A tryptophan closes the target sequence, offering a broad aromatic ring at the edge of a site built mostly from strands. The target is a baseplate protein from Salmonella, possibly a single domain of it, and the binder is a nanobody (VHH) of 113 residues. Every structure here is a prediction, and every effect on binding is inferred from computed assessments of those interfaces, with nothing measured.

Target sequence: MLRNESSQVTIGNDWTQITDGRADEVIQFYVVVDICRSPTRPAKDAPSLRYEATTVTITAPDIAWIRTVYVDSAIANIW

Starting nanobody: DVQLQASGGGSVQAGGSLRLSCVASQNINILLGMGWYRQVPGSQRERVALIVDGKIHYAGSVEGRFTISRDNAKNSIYLQMNNLKPEDSAVYYCRALYNGDYWGQGTQVTVSS

In silico complex, binder last:
Amino acid sequence: MLRNESSQVTIGNDWTQITDGRADEVIQFYVVVDICRSPTRPAKDAPSLRYEATTVTITAPDIAWIRTVYVDSAIANIW
Amino acid sequence: DVQLQASGGGSVQAGGSLRLSCVASQNINILLGMGWYRQVPGSQRERVALIVDGKIHYAGSVEGRFTISRDNAKNSIYLQMNNLKPEDSAVYYCRALYNGDYWGQGTQVTVSS
Repeated sequence: MLRNESSQVTIGNDWTQITDGRADEVIQFYVVVDICRSPTRPAKDAPSLRYEATTVTITAPDIAWIRTVYVDSAIANIW
Repeated sequence: DVQLQASGGGSVQAGGSLRLSCVASQNINILLGMGWYRQVPGSQRERVALIVDGKIHYAGSVEGRFTISRDNAKNSIYLQMNNLKPEDSAVYYCRALYNGDYWGQGTQVTVSS
């Protein structure tokens, strides 16, 4: 399980897969990010939602992808 | 470093109640979040209840039966477990996130039918 191996994920300007669709995940971040749900790596211009620092719940079976908007890298925490 | 001490486990008949406690060695106001997880031998730890950035999240299997709460003065979180079922039997761990990921030693909950 990805989630049990690491609770903190380095994210950058390119899409990073943050959930694998196996369970509900609570994702915590402190920077502005885009999040989209896609079974495969999204295109650079894929539709997404932009979030300020917050927590977001991603429910199974969705696979979520996250990227930073303004900073080059940040940490996202998985609960 | 954050040290977490979990307690309150025990044996109870189905339909009974238990209250778990987790005391942190740090002021819990500075932590990024805290929560309860549980594990049955041979399975992965599963999320039970969280308090993260002031938001509470429950696993679907426990919603309505379990309540997580926080007492800042005692540096503690609690898990009130009502209407316990045999499938709730597990080792329960508290978790905190700060500058790293911290886990308590666990407390056994055993629910008999």

Numbering runs sequentially along each chain and follows no antibody scheme. The tryptophan is the target's W79. In the starting model, the binder's L50 and V52 in CDR2 and its R95 and L97 in CDR3 all rest against it. The binder's framework R47 hydrogen bonds to the target backbone at D24 and W79, while L32 in CDR1 reaches the target's Q28 and Y30. Each trial alters the parent sequence, meaning the best design up to that point, and is compared with it.

Trial 1 changes R to E at position 95, in CDR3, and predicted affinity falls sharply. The parent's arginine hydrogen bonds to the backbone of the target's I78 and lies against W79. With glutamate, the complex cannot be modelled with confidence. A shorter, negative side chain cannot donate that hydrogen bond and may be repelled by the nearby end of the target chain.

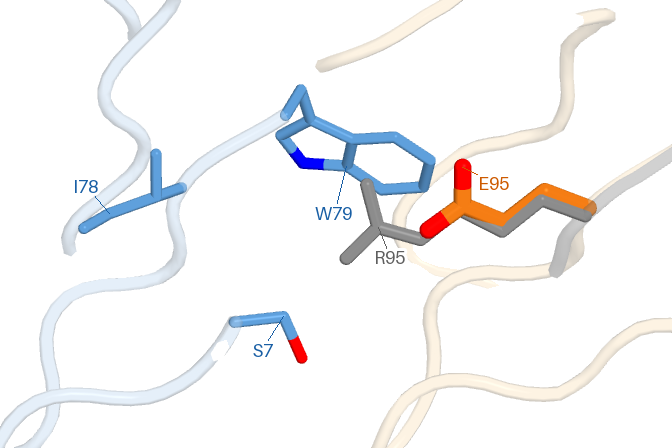
R to E at position 95, overlaid on the parent's pose near the target's S7, I78 and W79, with the old side chain gray, the new one orange and target residues blue. Dashes in these pictures mark polar contacts in a single prediction; the text counts only contacts that most of the models share.

Trial 2, L to Y at position 97 in CDR3, comes out far behind in the prediction. Leucine fits against the target's Q8, N77 and W79, whereas the tyrosine variant finds no reliable binding position. A rigid ring may be too bulky for the space between those residues.

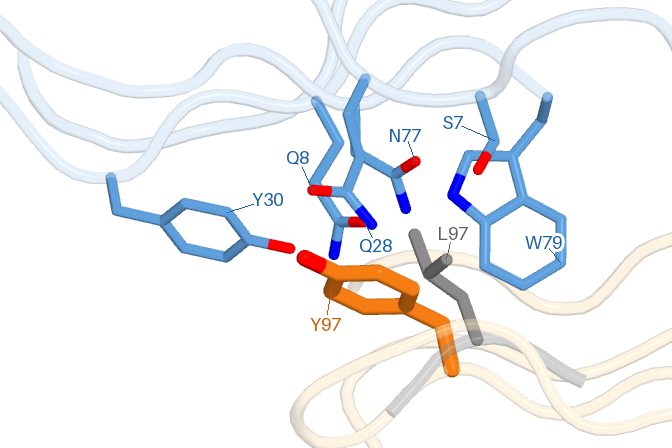
L to Y at position 97, with the target's Q8, N77 and W79.

Trial 3 changes R to W at position 95 and is strongly disfavored by the calculation. No dependable complex emerges to replace arginine's contacts with the target's I78 and W79. Tryptophan could in principle stack on W79, but it lacks arginine's charge and flexible reach. Together with glutamate, it suggests that this position needs a long hydrogen bond donor that can also lie along the ring.

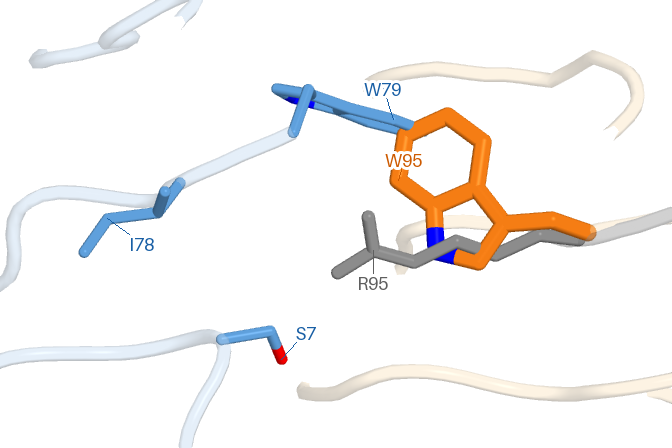
R to W at position 95, overlaid on the parent's pose beside the target's I78 and W79.

In trial 4, V to L at position 52 in CDR2 scores above the parent sequence. Valine touches the target's Q28, T55 and W79. Leucine keeps T55 and W79 but leaves Q28, and the binder's neighboring D53 also stops pressing against Q28. The gain therefore seems to lie in the quality of the fit, perhaps because the longer side chain settles better between threonine and tryptophan. L52 is carried forward.

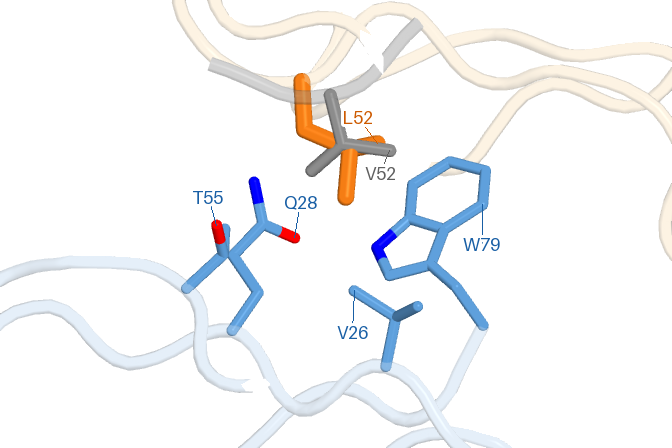
V to L at position 52, among the target's Q28, T55 and W79.

Trial 5 changes L to N at position 97, which underperforms badly in silico. The model no longer places the binder with any certainty. Asparagine is close to leucine in size, but its polar amide is probably a poor substitute for the hydrocarbon that meets the target's Q8, N77 and W79.

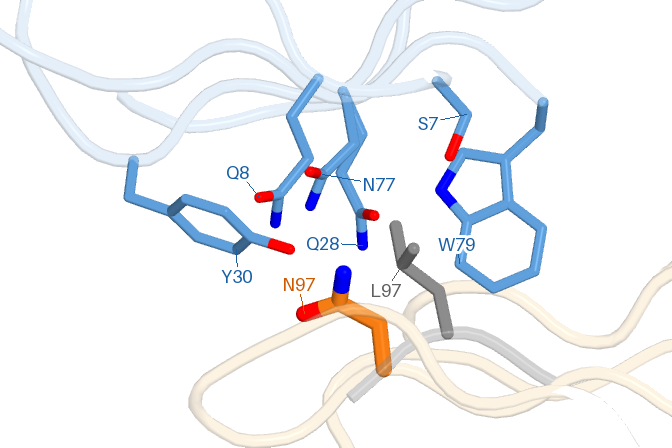
L to N at position 97, with the target's Q8, N77 and W79.

With L to S at position 50 in CDR2, trial 6 sees predicted affinity fall steeply. Leucine covers the target's V26 and W79, and the serine variant yields no trustworthy complex. A small hydroxyl side chain would presumably leave this nonpolar patch poorly covered.

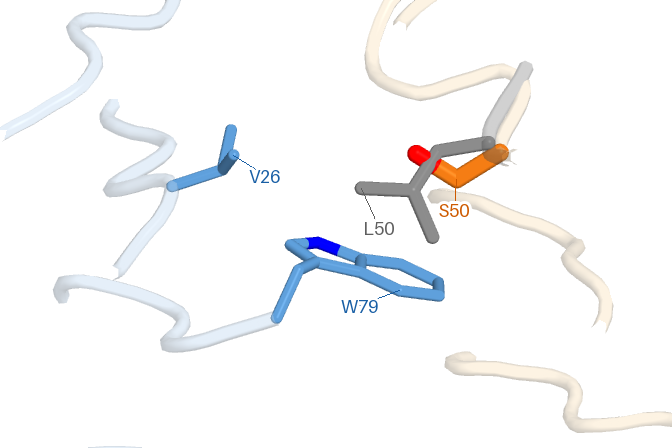
L to S at position 50, overlaid on the parent's pose next to the target's V26 and W79.

Trial 7 combines L to Y at position 52 in CDR2 with N to E at position 99 and G to S at position 100 in CDR3, and it scores far below the parent sequence. Beforehand, the binder's L52 sits on the target's T55 and W79, while positions 99 and 100 only graze its Q8. Afterward, the binding arrangement is uncertain. Crowding by tyrosine, the new charge or a stiffer loop could each contribute, and this trial cannot separate them.

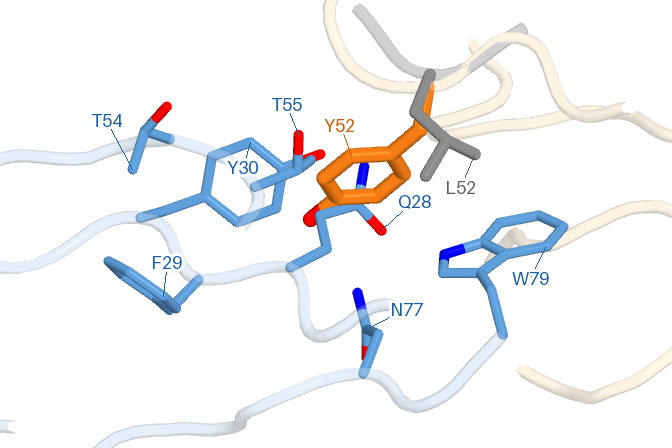
L to Y at position 52, overlaid on the parent's pose near the target's Q28, T55 and W79.

Trial 8, L to M at position 97, is favored by the calculation. Methionine retains leucine's contacts with the target's Q8, N77 and W79, and the backbone of the binder's adjacent Y98 gains a hydrogen bond to Q8. An unbranched, flexible side chain may keep the nonpolar contact while letting the loop settle against the target. M97 joins L52 in the parent sequence.

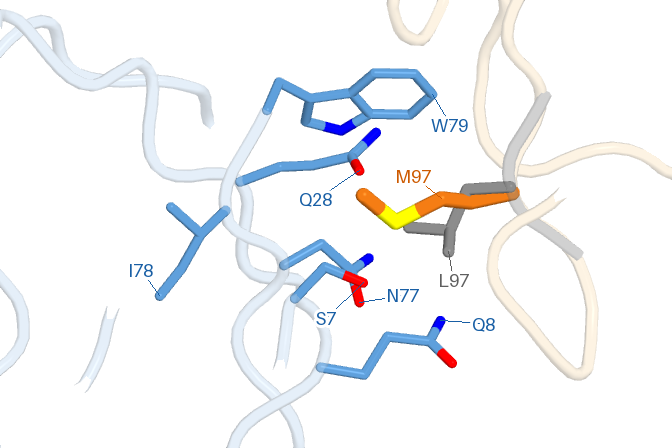
L to M at position 97, with the target's Q8, N77 and W79.

Trial 9 changes D to V at position 53 in CDR2 and comes out a long way behind in the prediction. In the parent, aspartate hydrogen bonds to the target's Q28 and Y30 and also leans on Y30. The valine variant has no well-defined bound position. Its side chain cannot accept hydrogen bonds, which likely deprives this polar edge of the site of a partner.

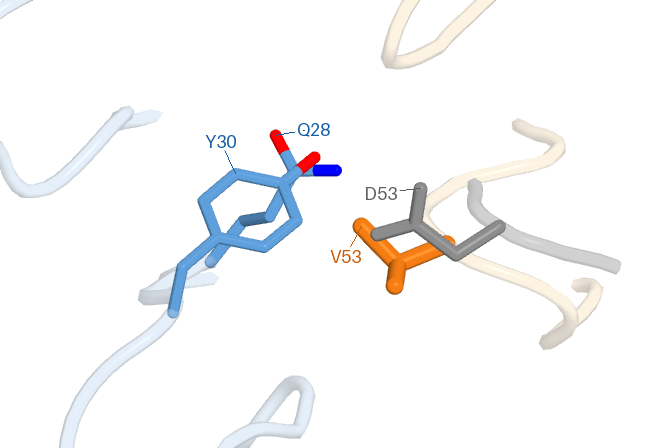
D to V at position 53, overlaid on the parent's pose by the target's Q28 and Y30.

In trial 10, G to L at position 100 in CDR3 is heavily disfavored by the calculation. Glycine only brushes the target's Q8, yet leucine leaves the complex unresolved. So faint a contact does not explain the result. The loop may need glycine's backbone freedom, or it may have no room for a side chain here.

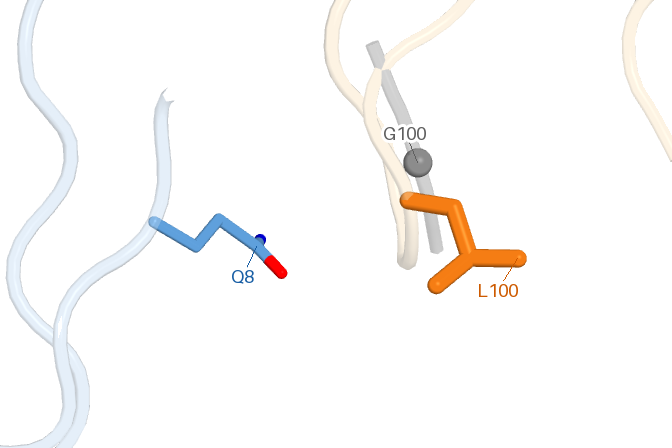
G to L at position 100, near the target's Q8.

Trial 11 changes M to G at position 97, and predicted affinity falls by a wide margin. Methionine's packing against the target's Q8, N77 and W79 shrinks to a faint touch on W79, and the binder's Y98 loses its backbone hydrogen bond to Q8. The side chain appears both to fill this space and to hold the adjoining loop in place.

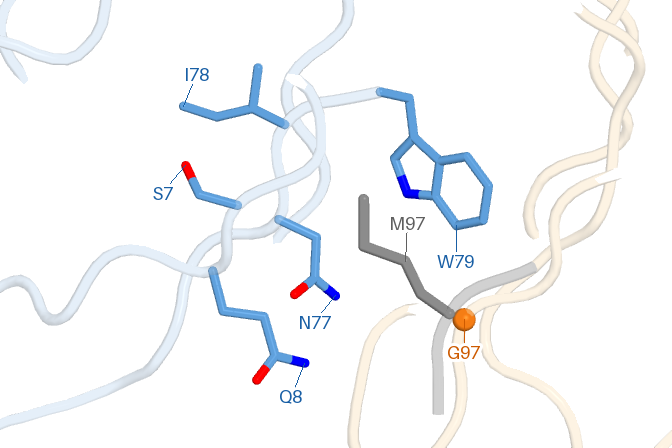
M to G at position 97, with the target's Q8, N77 and W79.

Trial 12 brings together L to Y at position 32 and G to D at position 33, both in CDR1, and D to R at position 101 in CDR3. The variant greatly underperforms in silico. In the parent, L32 makes a backbone hydrogen bond to the target's Q28 and rests on its Y30, G33 skims W79, and D101 hydrogen bonds to S7. No credible complex forms after the changes. Added bulk, an acid beside the tryptophan and a reversed charge are all possible causes, and none can be singled out.

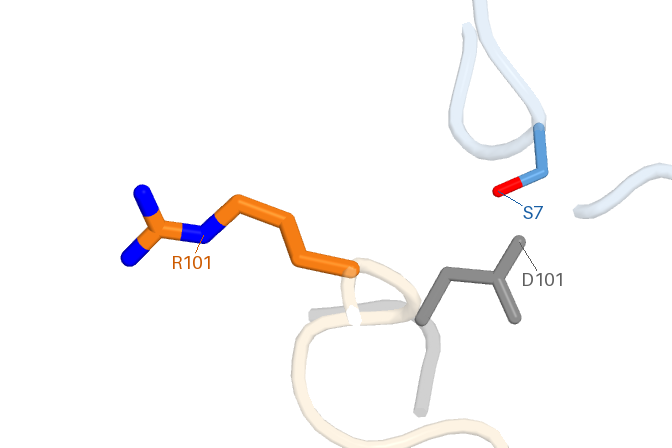
D to R at position 101, overlaid on the parent's pose beside the target's S7.

Trial 13 changes L to V at position 52, restoring the starting residue, and scores below the parent sequence. Valine keeps the target's W79 but trades T55 for Q28. The binder's D53 gains packing on Q28 while losing its hydrogen bond and packing with the target's Y30, and the binder's H57 loses its hydrogen bond to T55. Leucine is thus preferred with either leucine or methionine at position 97, possibly because it positions the rest of CDR2.

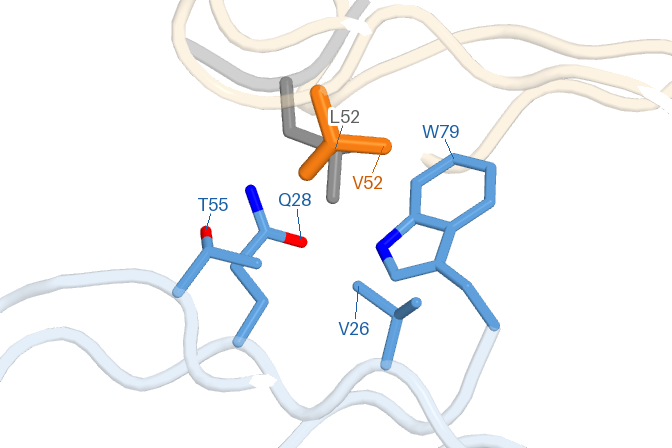
L to V at position 52, among the target's Q28, T55 and W79.

Trial 14, L to I at position 32 in CDR1, comes out behind in the prediction. The backbone hydrogen bond to the target's Q28 survives, but the contact with its Y30 disappears. Isoleucine branches closer to the backbone and apparently cannot present the same surface to the ring.

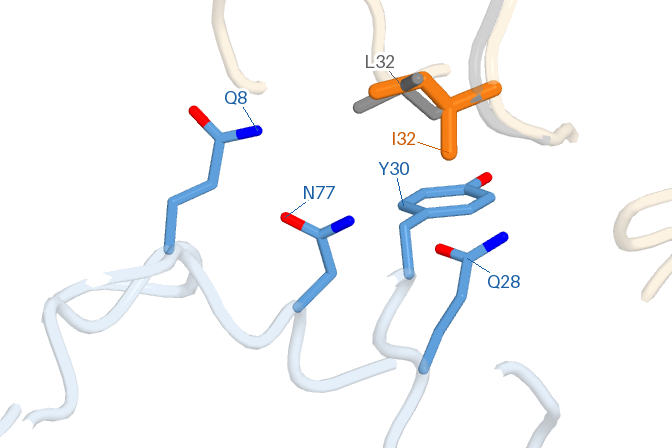
L to I at position 32, with the target's Q28 and Y30.

For trial 15, M to R at position 97, predicted affinity falls considerably. Arginine still lies against the target's Q8, N77 and W79 and even adds hydrogen bonds to S7 and N77. However, the binder's Y98 loses its backbone bond to Q8, and its D53 no longer packs on the target's Y30. The new bonds may not repay the cost of partly burying a charge and disturbing other contacts. Of the residues tried here, the medium-sized nonpolar ones fare best.

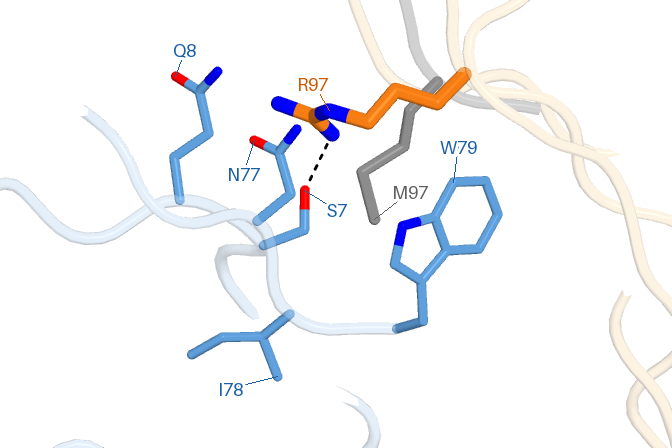
M to R at position 97, with the target's S7, Q8, N77 and W79.

Trial 16 changes L to E at position 52 and scores well below the parent sequence. Where leucine sits against the target's T55 and W79, glutamate gives no convincing bound structure. A carboxylate is costly to strip of water, and this spot probably offers little in return.

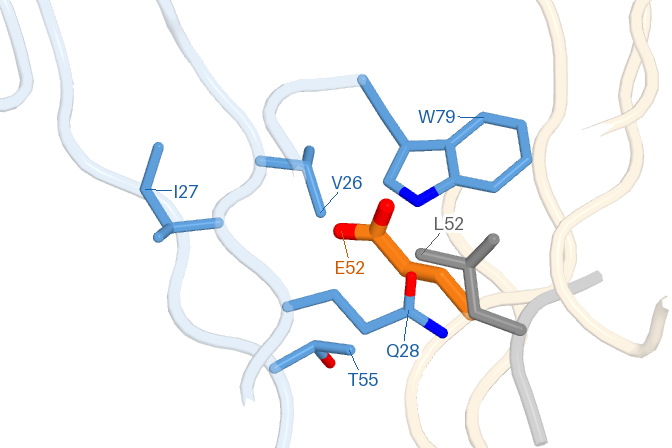
L to E at position 52, overlaid on the parent's pose near the target's T55 and W79.

In trial 17, H to S at position 57 in CDR2 underperforms severely in silico. Histidine hydrogen bonds to the target's T55, while serine keeps no consistent contact with the target. Serine can form hydrogen bonds too, but it is likely too short to span this gap.

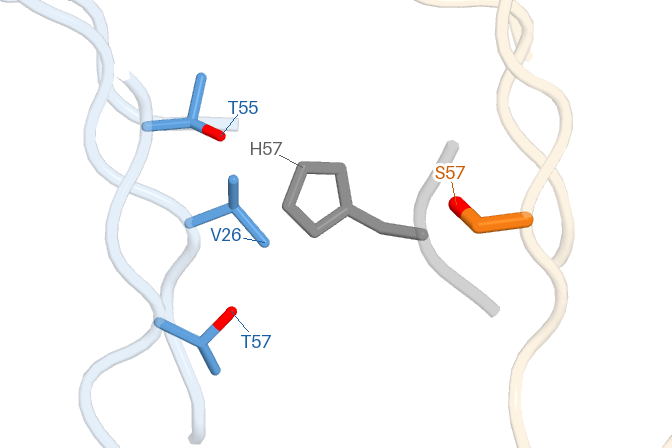
H to S at position 57, with the target's V26, T55 and T57.

Trial 18, D to T at position 101 in CDR3, is disfavored by the calculation. Aspartate both hydrogen bonds to and packs against the target's S7, which threonine scarcely reaches. The carboxylate seems better placed to receive a bond from this loop serine.

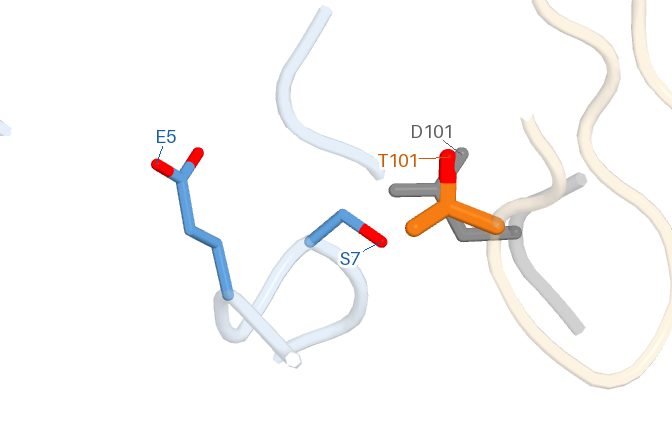
D to T at position 101, near the target's E5 and S7.

Trial 19 makes I to S at position 30 in CDR1, along with L to V at position 50 and K to R at position 55 in CDR2, and it outperforms the parent sequence in silico. The binder's position 30 has no lasting target contact before or after. Valine at 50 stays on the target's W79 but gives up V26. At the binder's position 55, lysine's hydrogen bond to the target's T54 gives way to arginine packing along T54 and T55. That broader contact may help, but the gain cannot be assigned to any one change, and all three are kept.

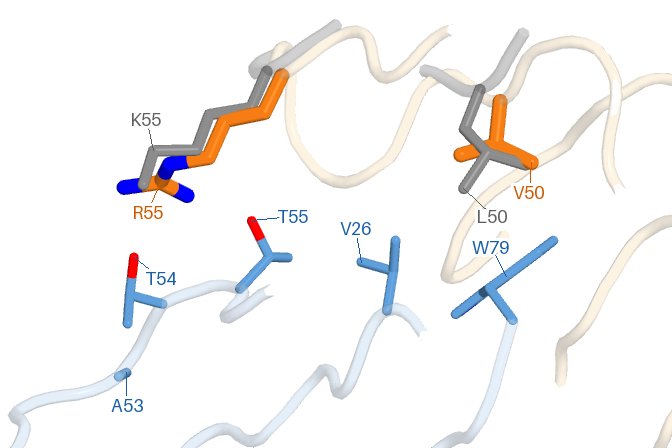
K to R at position 55 and L to V at position 50, with the target's V26, T54, T55 and W79.

The design from trial 19 is the best overall. It differs from the start by S30, V50, L52, R55 and M97 and comes out far ahead of it in the prediction, although the modelled interface is only moderately confident.

Final nanobody: DVQLQASGGGSVQAGGSLRLSCVASQNINSLLGMGWYRQVPGSQRERVAVILDGRIHYAGSVEGRFTISRDNAKNSIYLQMNNLKPEDSAVYYCRAMYNGDYWGQGTQVTVSS

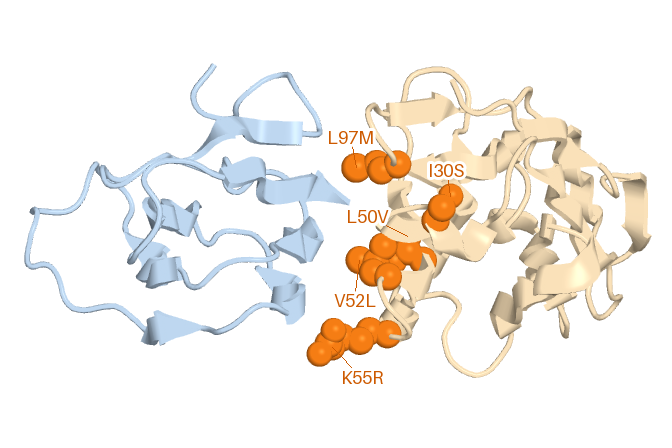
The whole final complex, with the target pale blue, the binder pale orange and the side chains that differ from the start as orange spheres.

The predictions favor a binder that encloses the target's W79. In the final model, the binder's Y37, V50, L52, R95 and M97 surround it, and R47 and R95 hydrogen bond to the target backbone nearby. Position 95 does best as arginine. Positions 50, 52 and 97 call for nonpolar, nonaromatic side chains of moderate size: leucine or valine at 50, leucine over valine at 52, and methionine over leucine at 97. The support for valine at 50, as for arginine at 55, comes only from a combined change.

Around that core, the calculations prefer polar partners with enough reach: aspartate at binder position 53 for the target's Q28 and Y30, histidine at 57 for its T55, and aspartate at 101 for its S7. They also prefer leucine at 32 against the target's Y30, glycine at 100, and a CDR3 shape that lets the backbone of the binder's Y98 meet the target's Q8. They weigh against polar or charged replacements for the nonpolar residues around W79, against large rings at 95 or 97, and against shortening side chains until they lose touch with the target. An added hydrogen bond is not expected to help if it comes at the expense of the surrounding fit.